# Fitting an antibody to a DUF3144 domain-containing protein

A lysine projects from a helix of the target, a DUF3144 domain-containing protein, and meets both chains of the starting antibody Fv. All structures and binding effects described here come from computation rather than measurement.

Target sequence: MSDAEQHKYCTNKFIELANQLKGENIDTTLISGALMTASGIYSTYVAAGNDGALEPSGVEKVVTLYRRTLEHHQKVKRSQLEGASAGEGDGGQWSGTES

Starting design: VH: QVQLQQSGADLVRPGASVKLSCTASGFTFTDYPMHWVKQRPEQGLEWIGRINPSSGTTKYAPKFQDKATLTADTSSNTAYLQLSSLTSEDTAVYYCGRDHLDVSWGQGTTLTVSS VL: DIVMTQSQKLMSTSVGDRVSITCKASQIVYMLLAWYQQKPGQSPKPLIYLADERETGVPDRFTGSGSGTDFTLTINNVQSDDLADYFCLQNFHNQLTFGAGTKLELK

The predicted pose of the binder on its target:
């Protein structure tokens, strides 16, 4: 399995867990914030180990990764909406924590 | 403005040691890892290692583990590369680089090891 | 350790052509990928960082694309001045790793 396939697999597993928590009646805003916190903790571990911290440059790298990831998702969403507006049927929809 | 000023060209004999310097200005020295890179004439670039100036922690490429020593002096904003037991294979240009979203490079230091 | 592979060592082209140089990472580097140009006897010149951001002063005929593991430097409207080595660099994995380079020459 390529890194890209493994990355998609991991992303889907996190979304499955987020949907589980939503089904336990936890607010989606809290779930979204918790995903961001978990990502920050794990990114620190990857770069600096259990006992280390990121340099400010490392913090900026993580923030830039997140920003580009979020921007890419908005491009995907806009493309779906433009396809729907340009004369297609209902088009696809994203709701909640589903991908 | 980010600036990395490297020490001047050096000519040394085999078996000696040398210490190359890289003095930083225009940014907070302790916020960024500093890397060192080797380029022999008409050859590719090789990563030597990096140092986190805030903690002094280092990481080295395996090839350079017994050749190179990285240090940093936060009072002078200077990173150092020490190369030991010099041979003709150490003749190269050495670059320091500040690691951020991009890498900002010094001008390079030419080291010549001549018997 | 992470390896950066440029599968083409040498490419021949003509002025005005469009050329694509590829770089593949053995591990995911997300968008922390840079491109450099180096001419004989000169220091490396930075072209692209963050996979697709041009460095200051780089003409817009140089474009970077890709993310994750597969990256491309595209040179549109190749000029004779573009004769050089081109190599990629990753700066994600707490080390720097360079590709071996692709030499671009004119026919």
């Amino acid at each position: 399995m390529s890194d890209a396939e493994q990355h998609k697999y991991c992303t889907n597993k996190f979304i499955e867990l987020a949907n589980q928590l939503k089904g336990e009646n936890i607010d989606t805003t809290l779930i979204s914030g918790a995903l961001m916190t978990a990502s920050g903790i794990y990114s620190t571990y990857v770069a600096a180990g259990n006992d280390g911290a990121l340099e400010p440059s490392g913090v900026e790298k993580v923030v830039t990764l997140y920003r580009r990831t979020l921007e890419h998702h908005q491009k995907v969403k806009r493309s779906q909406l433009e396809g729907a507006s340009a004369g297609e049927g209902d088009g696809g929809q994203w709701s909640g924590t589903e991908s | 403005q980010v600036q990395l000023q490297q020490s001047g060209a050096d000519l040394v004999r085999p078996g000696a040691s040398v210490k190359l310097s890289c003095t930083a200005s225009g940014f907070t020295f302790t916020d960024y890892p500093m890397h060192w890179v080797k380029q022999r004439p008409e050859q590719g670039l090789e990563w030597i290692g990096r140092i986190n100036p805030s903690s002094g922690t280092t990481k080295y490429a395996p090839k350079f583990q017994d050749k190179a020593t990285l240090t940093a002096d936060t009072s002078s904003n200077t990173a150092y590369l020490q190369l030991s037991s010099l041979t003709s294979e150490d003749t190269a240009v050495y670059y320091c680089g500040r690691d951020h979203l991009d890498v900002s490079w010094g001008q390079g230091t030419t080291l010549t090891v001549s018997s | 350790d992470i390896v950066m592979t440029q599968s083409q060592k040498l490419m021949s082209t003509s002025v005005g052509d469009r050329v694509s140089i590829t770089c593949k990472a053995s591990q995911i580097v997300y968008m922390l990928l840079a491109w450099y140009q180096q001419k004989p006897g000169q220091s490396p010149k930075p072209l692209i960082y963050l996979a697709d951001e041009r460095e200051t002063g780089v003409p817009d005929r140089f474009t970077g694309s890709g993310s994750g593991t597969d990256f491309t430097l595209t040179i549109n409207n190749v000029q004779s001045d573009d004769l050089a080595d081109y190599f990629c660099l990753q700066n994600f994995h707490n080390q720097l790793t360079f590709g071996a380079g692709t030499k671009l020459e004119l026919k």

Numbering runs sequentially along each chain, and residues without a heavy-chain or light-chain label belong to the target. Each round modifies the incumbent, the best design so far, and is compared with it.

## The light chain at Lys61 and Arg68

Round 1 tries light-chain Asn91→Ala, where the asparagine's backbone hydrogen-bonds to target Lys61. Predicted binding is weaker, and no reliable pose emerges. Alanine has the same backbone, so the asparagine side chain may help shape the loop.

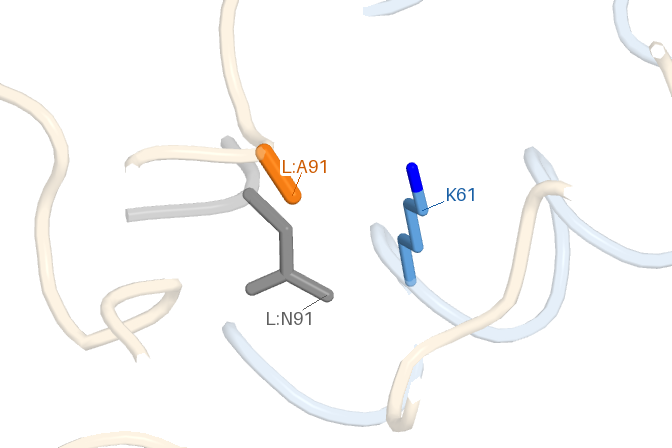
Light-chain Asn91→Ala beside Lys61, with the old side chain gray, the new one orange and the target blue. The close-ups each come from a single predicted structure, whose polar contacts are dashed; some don't hold up in repeat predictions, and the text doesn't count them.

Round 2 makes light-chain Met31→Asp/Asn94→Gln. The methionine lies against Thr64, Leu65 and Arg68, while the asparagine grazes Ala47. Computed binding goes up, and both substitutions are kept. Aspartate forms a salt bridge with Arg68, and the longer glutamine contacts Ala47 and hydrogen-bonds to its backbone. Either new polar interaction could account for the gain.

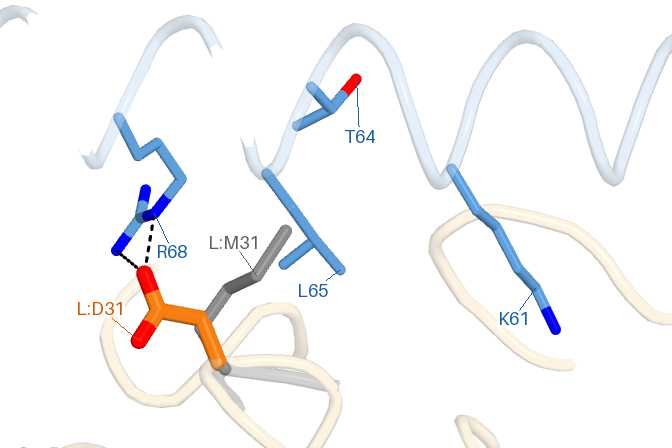
Light-chain Met31→Asp with target Lys61, Thr64, Leu65 and Arg68.

## The surfaces around Glu55 and Val46

Round 3 introduces heavy-chain Tyr32→His/Pro33→Leu, replacing residues that rest on Ser57 and Glu55, respectively. The pair is expected to enhance affinity and joins the incumbent. Both positions keep their partners, while heavy-chain Asp31 and His100 gain contacts with Ser57 and the light chain releases Asp3 and His7. Removing proline may let the loop settle more closely around Ser57.

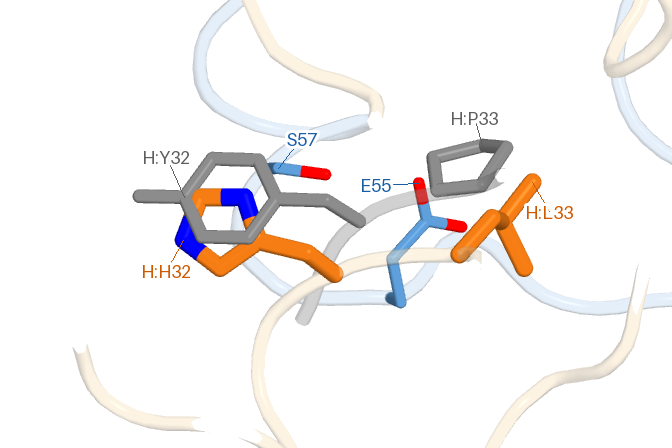
Heavy-chain Tyr32→His/Pro33→Leu with target Glu55 and Ser57.

Round 4 tests light-chain His93→Tyr, at a residue that only brushes Val46 and Ala47. It scores above the incumbent and is carried forward. Tyrosine sits against Val46, suggesting that its larger ring covers this nonpolar patch better, although light-chain Gln94 loses its packing against Ala47.

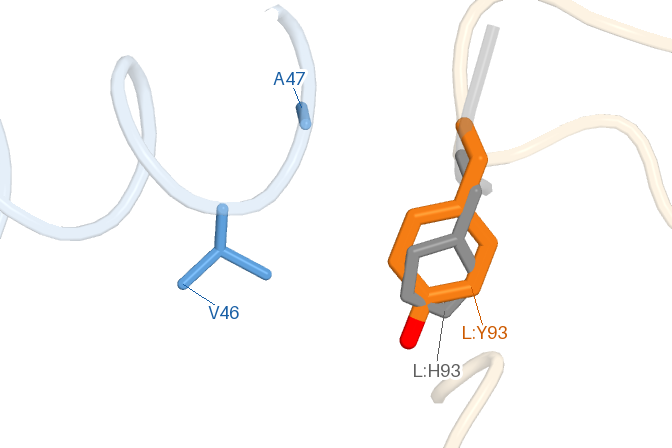
Light-chain His93→Tyr with target Val46 and Ala47.

## Along the helix from Pro56 to Arg68

Round 5 combines light-chain Ile28→Phe/Asn91→Asp. Isoleucine scarcely reaches Asp3, and asparagine makes the backbone hydrogen bond to Lys61. Computed binding goes down. Phenylalanine finds no lasting partner, while aspartate adds a salt bridge to Lys61. However, heavy-chain Asp99 and His100 lose contacts with Ser57. Heavy-chain Asp99 already pairs with that lysine, so a second acid may disturb the arrangement.

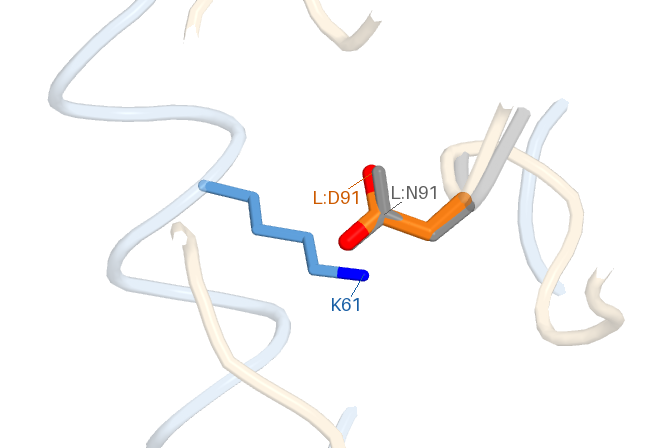
Light-chain Asn91→Asp with target Lys61.

Round 6 makes heavy-chain Asp31→Trp/light-chain Leu50→Glu. The aspartate touches Pro56 and the leucine Thr64, and their backbones bond to Ser57 and Arg68, respectively. This pair is predicted to destabilize the complex. Tryptophan adds no new contact, and glutamate gives up Thr64 for a salt bridge to Arg68. With light-chain Asp31, Asp52 and Glu53 already around that arginine, further negative charge may be unwelcome.

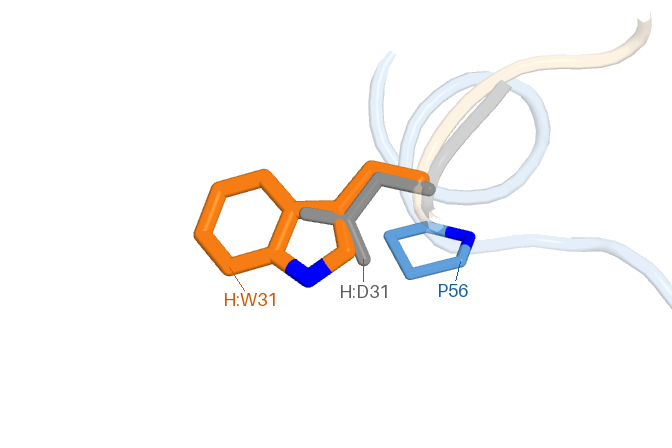
Heavy-chain Asp31→Trp with target Pro56.

Round 7 tries light-chain Leu50→Trp/Gln94→Phe. Leucine covers Thr64, while glutamine now touches Ala48 and hydrogen-bonds to Glu55 and the Ala53 backbone. Predicted binding is far weaker. Tryptophan spreads over Thr64, Leu65 and Arg68, and phenylalanine over Ala47, Leu54, Gly58 and Lys61. The glutamine's hydrogen bonds vanish and neighboring light-chain residues lose contact with Leu65 and Val46, so the added bulk probably displaces better interactions.

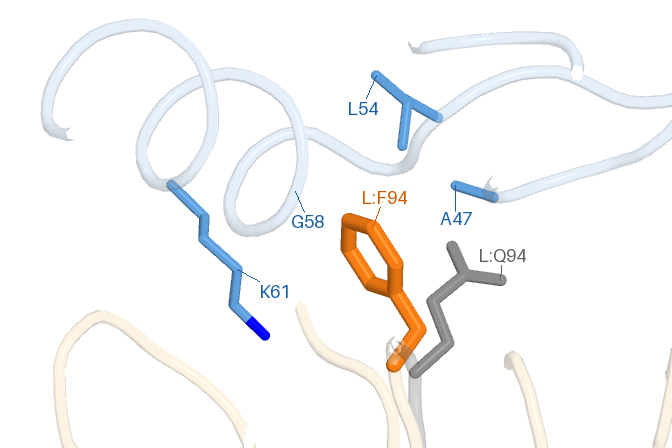
Light-chain Gln94→Phe with target Ala47, Leu54, Gly58 and Lys61, the old binder overlaid on the new pose.

Round 8 introduces heavy-chain Leu101→Lys/light-chain Leu32→Phe. Both leucines flank Lys61, the first also touching Thr64 and the second Leu65. The variant scores below the incumbent. Phenylalanine keeps the same partners, but the new lysine contacts Glu60 and Thr64 and leaves Lys61, perhaps because like charges repel.

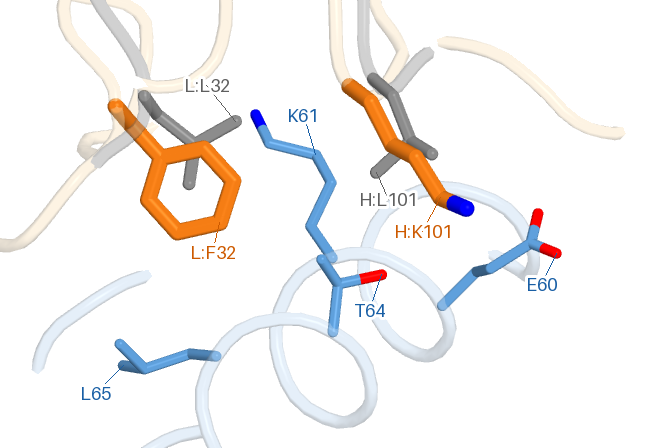
Heavy-chain Leu101→Lys/light-chain Leu32→Phe with target Glu60, Lys61, Thr64 and Leu65.

Round 9 tests heavy-chain Asp99→Glu/light-chain Asn91→His. The aspartate forms a salt bridge with Lys61 and bonds to Ser57 through its backbone, while the asparagine's backbone holds the same lysine. Computed binding goes down sharply, and the antibody cannot be placed with confidence. Two larger side chains may crowd Lys61, though neither can be blamed individually.

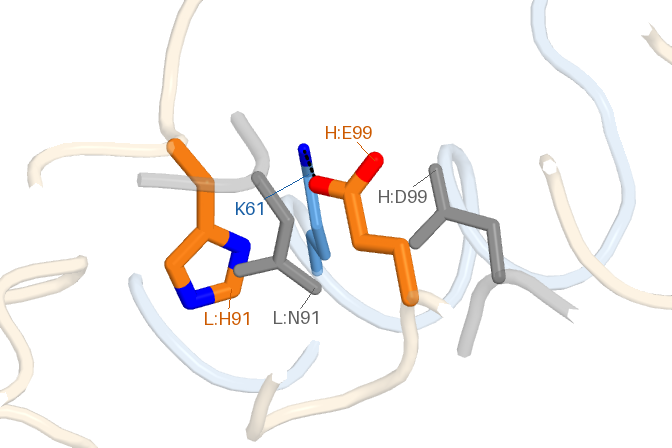
Heavy-chain Asp99→Glu/light-chain Asn91→His with target Lys61.

## Glu55 and the adjoining helix

Round 10 makes heavy-chain Leu33→Met, where leucine leans on Glu55. The substitution is expected to reduce affinity. Methionine still touches Glu55, but light-chain Gln94 loses its bond to the Ala53 backbone and picks up Ala47. The cost may therefore be indirect.

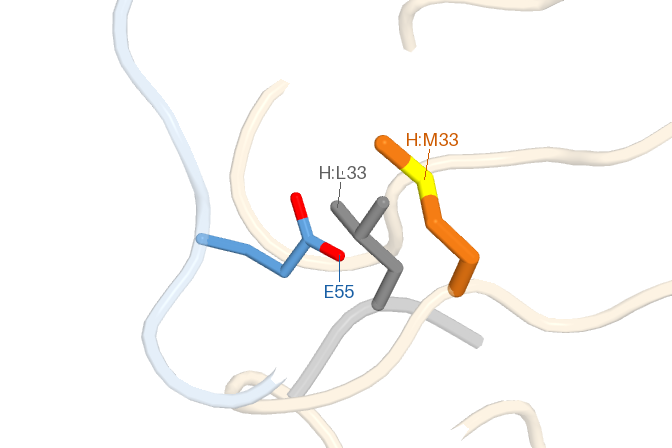
Heavy-chain Leu33→Met with target Glu55.

Round 11 tries light-chain Asn91→Arg, again at the residue whose backbone bonds to Lys61. It scores far below the incumbent. There is no trustworthy pose to inspect, but a long, positive side chain plausibly conflicts with the lysine in both size and charge.

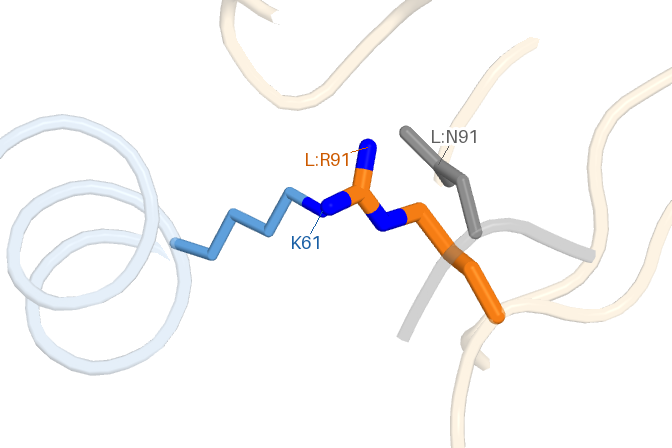
Light-chain Asn91→Arg with target Lys61, the variant overlaid on the earlier pose.

Round 12 combines heavy-chain Leu101→Thr/light-chain Leu50→Met. Both leucines contact Thr64, with the first also meeting Lys61 and the second bonding to Arg68 through its backbone. Predicted binding is essentially unchanged, and the incumbent stays. Those contacts survive, and methionine adds packing against Arg68. That may offset weakened heavy-chain contacts with Ser57 and Glu60.

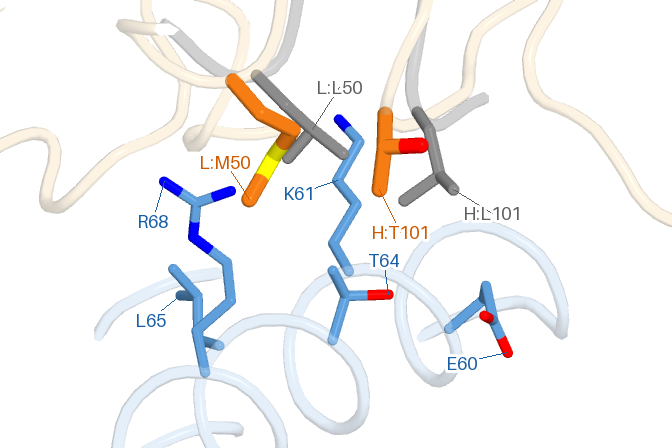
Heavy-chain Leu101→Thr/light-chain Leu50→Met with target Glu60, Lys61, Thr64, Leu65 and Arg68.

## The packing at Val46, Thr64 and Leu65

Round 13 introduces light-chain Leu32→Phe/Tyr93→Ser. Leucine spans Lys61 and Leu65, and tyrosine covers Val46. Predicted binding is weaker. Phenylalanine retains the leucine's partners, but serine leaves Val46 and merely skims Lys61, while light-chain Phe92 loses Ala47 and Leu65. Reduced nonpolar coverage is a likely cause, and both substitutions could contribute.

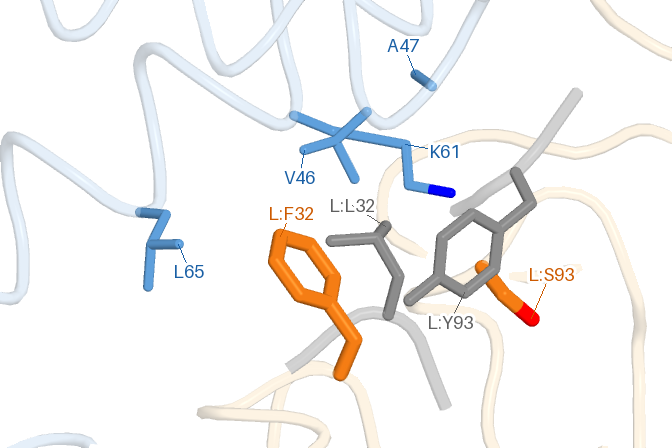
Light-chain Leu32→Phe/Tyr93→Ser with target Val46, Ala47, Lys61 and Leu65.

Round 14 tests light-chain Leu50→Thr/Asn91→Asp, replacing the leucine at Thr64 and Arg68 and the asparagine at Lys61. Together they are predicted to destabilize the complex. Threonine touches Arg68 but loses Thr64 and the backbone hydrogen bond. As in round 5, aspartate pairs with Lys61 while heavy-chain contacts with Ser57 disappear, which again suggests that this extra salt bridge comes at a price.

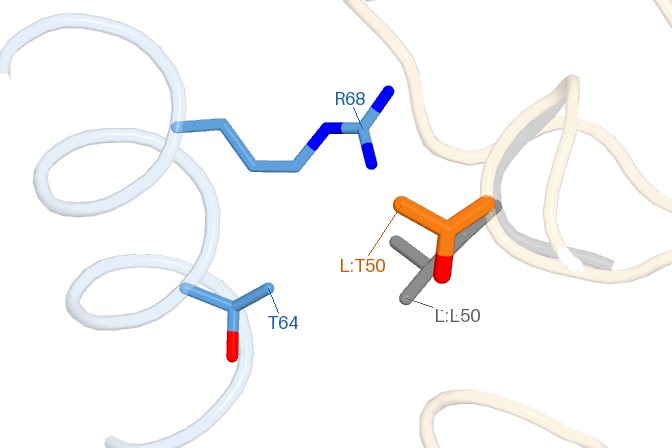
Light-chain Leu50→Thr with target Thr64 and Arg68.

## Ser57 and the Ala53 to Glu55 loop

Round 15 makes heavy-chain His32→Tyr, restoring the starting residue where histidine rests on Ser57. Computed binding holds about level, and the incumbent keeps histidine. Tyrosine contacts Ser57 too, although heavy-chain His100 loses its packing there. Since either ring serves, the gain in round 3 probably owes more to heavy-chain Leu33.

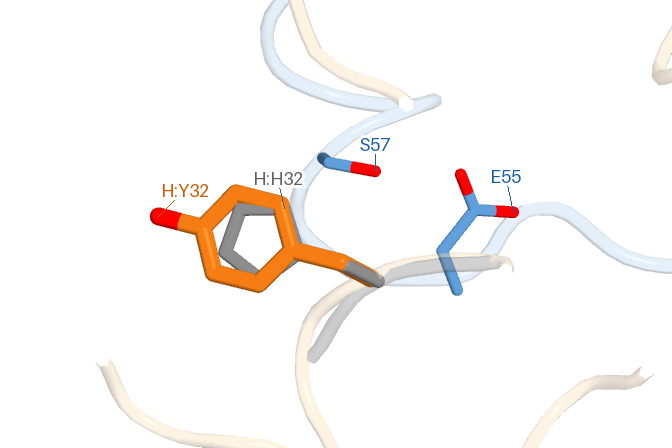
Heavy-chain His32→Tyr with target Glu55 and Ser57.

Round 16 tries light-chain Gln94→Leu, replacing the residue that touches Ala48 and bonds to Glu55 and the Ala53 backbone. This is expected to reduce affinity. Leucine nestles against Ala47, Ala48 and Leu54, but its side chain cannot hydrogen-bond. The target loop appears to prefer a polar partner to extra nonpolar contact.

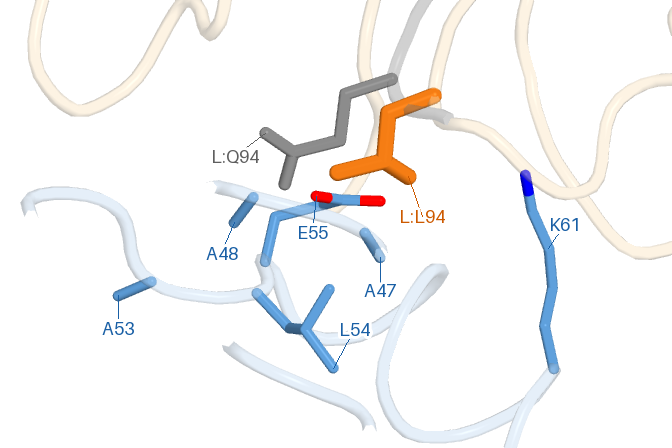
Light-chain Gln94→Leu with target Ala47, Ala48, Ala53, Leu54, Glu55 and Lys61.

Round 17 combines light-chain Leu32→Ile/Gln94→Asp. Leucine contacts Lys61 and Leu65, while glutamine engages Ala48, Ala53 and Glu55. The pair scores below the incumbent. Isoleucine keeps only Leu65, and aspartate makes no stable contact. The altered branching may draw isoleucine off the lysine, while aspartate is probably too short and repelled by Glu55.

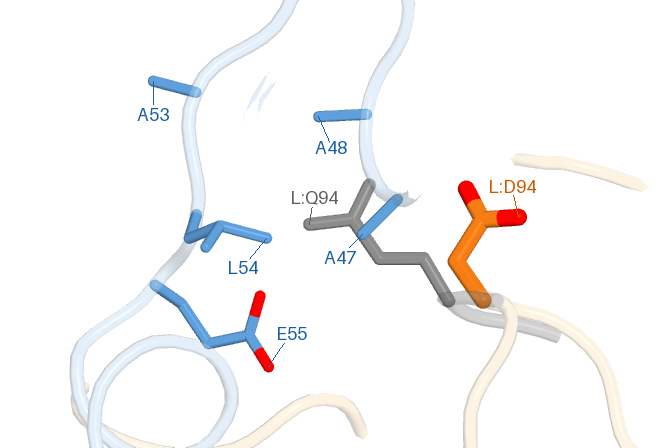
Light-chain Gln94→Asp with target Ala47, Ala48, Ala53, Leu54 and Glu55.

## The whole interface

The best design is the incumbent from round 4, carrying heavy-chain Tyr32→His/Pro33→Leu and light-chain Met31→Asp/His93→Tyr/Asn94→Gln. Its predicted binding is far stronger than that of the start, with moderate confidence in the modelled interface.

Final design: VH: QVQLQQSGADLVRPGASVKLSCTASGFTFTDHLMHWVKQRPEQGLEWIGRINPSSGTTKYAPKFQDKATLTADTSSNTAYLQLSSLTSEDTAVYYCGRDHLDVSWGQGTTLTVSS VL: DIVMTQSQKLMSTSVGDRVSITCKASQIVYDLLAWYQQKPGQSPKPLIYLADERETGVPDRFTGSGSGTDFTLTINNVQSDDLADYFCLQNFYQQLTFGAGTKLELK

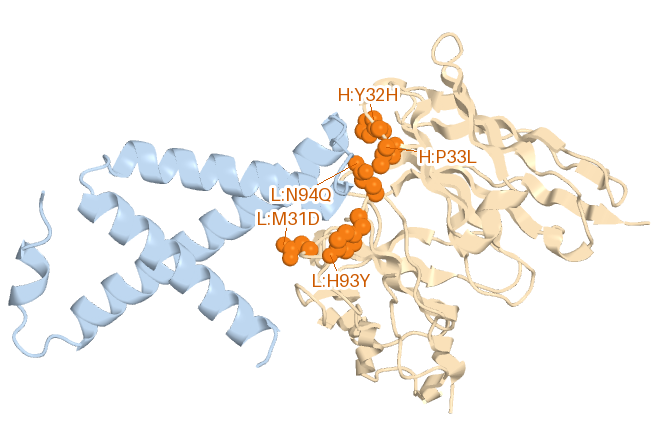
The final complex, with the target pale blue, the binder pale orange and side chains that differ from the start as orange spheres.

The predictions favor a close fit around target Lys61: a salt bridge from heavy-chain Asp99, a backbone hydrogen bond from light-chain Asn91, and uncharged packing from heavy-chain Leu101 and light-chain Leu32. At one end of that helical stretch, heavy-chain Asp31, Asp99 and His100 hold Ser57, with histidine or tyrosine at heavy-chain position 32 and leucine at 33. At the other, light-chain Asp31, Asp52 and Glu53 supply acids for Arg68, while light-chain Leu50 covers Thr64. Val46 favors the aromatic ring of light-chain Tyr93, and the target loop the long, neutral amide of light-chain Gln94.

The predictions argue against replacing light-chain Asn91, placing positive charge or extra bulk near Lys61, adding acids to already paired target charges, and trading the glutamine's hydrogen bonds for hydrophobic surface. Several of these preferences rest on paired substitutions. The clearest, each isolated by a single substitution, are for heavy-chain Leu33 and light-chain Asn91, Tyr93 and Gln94.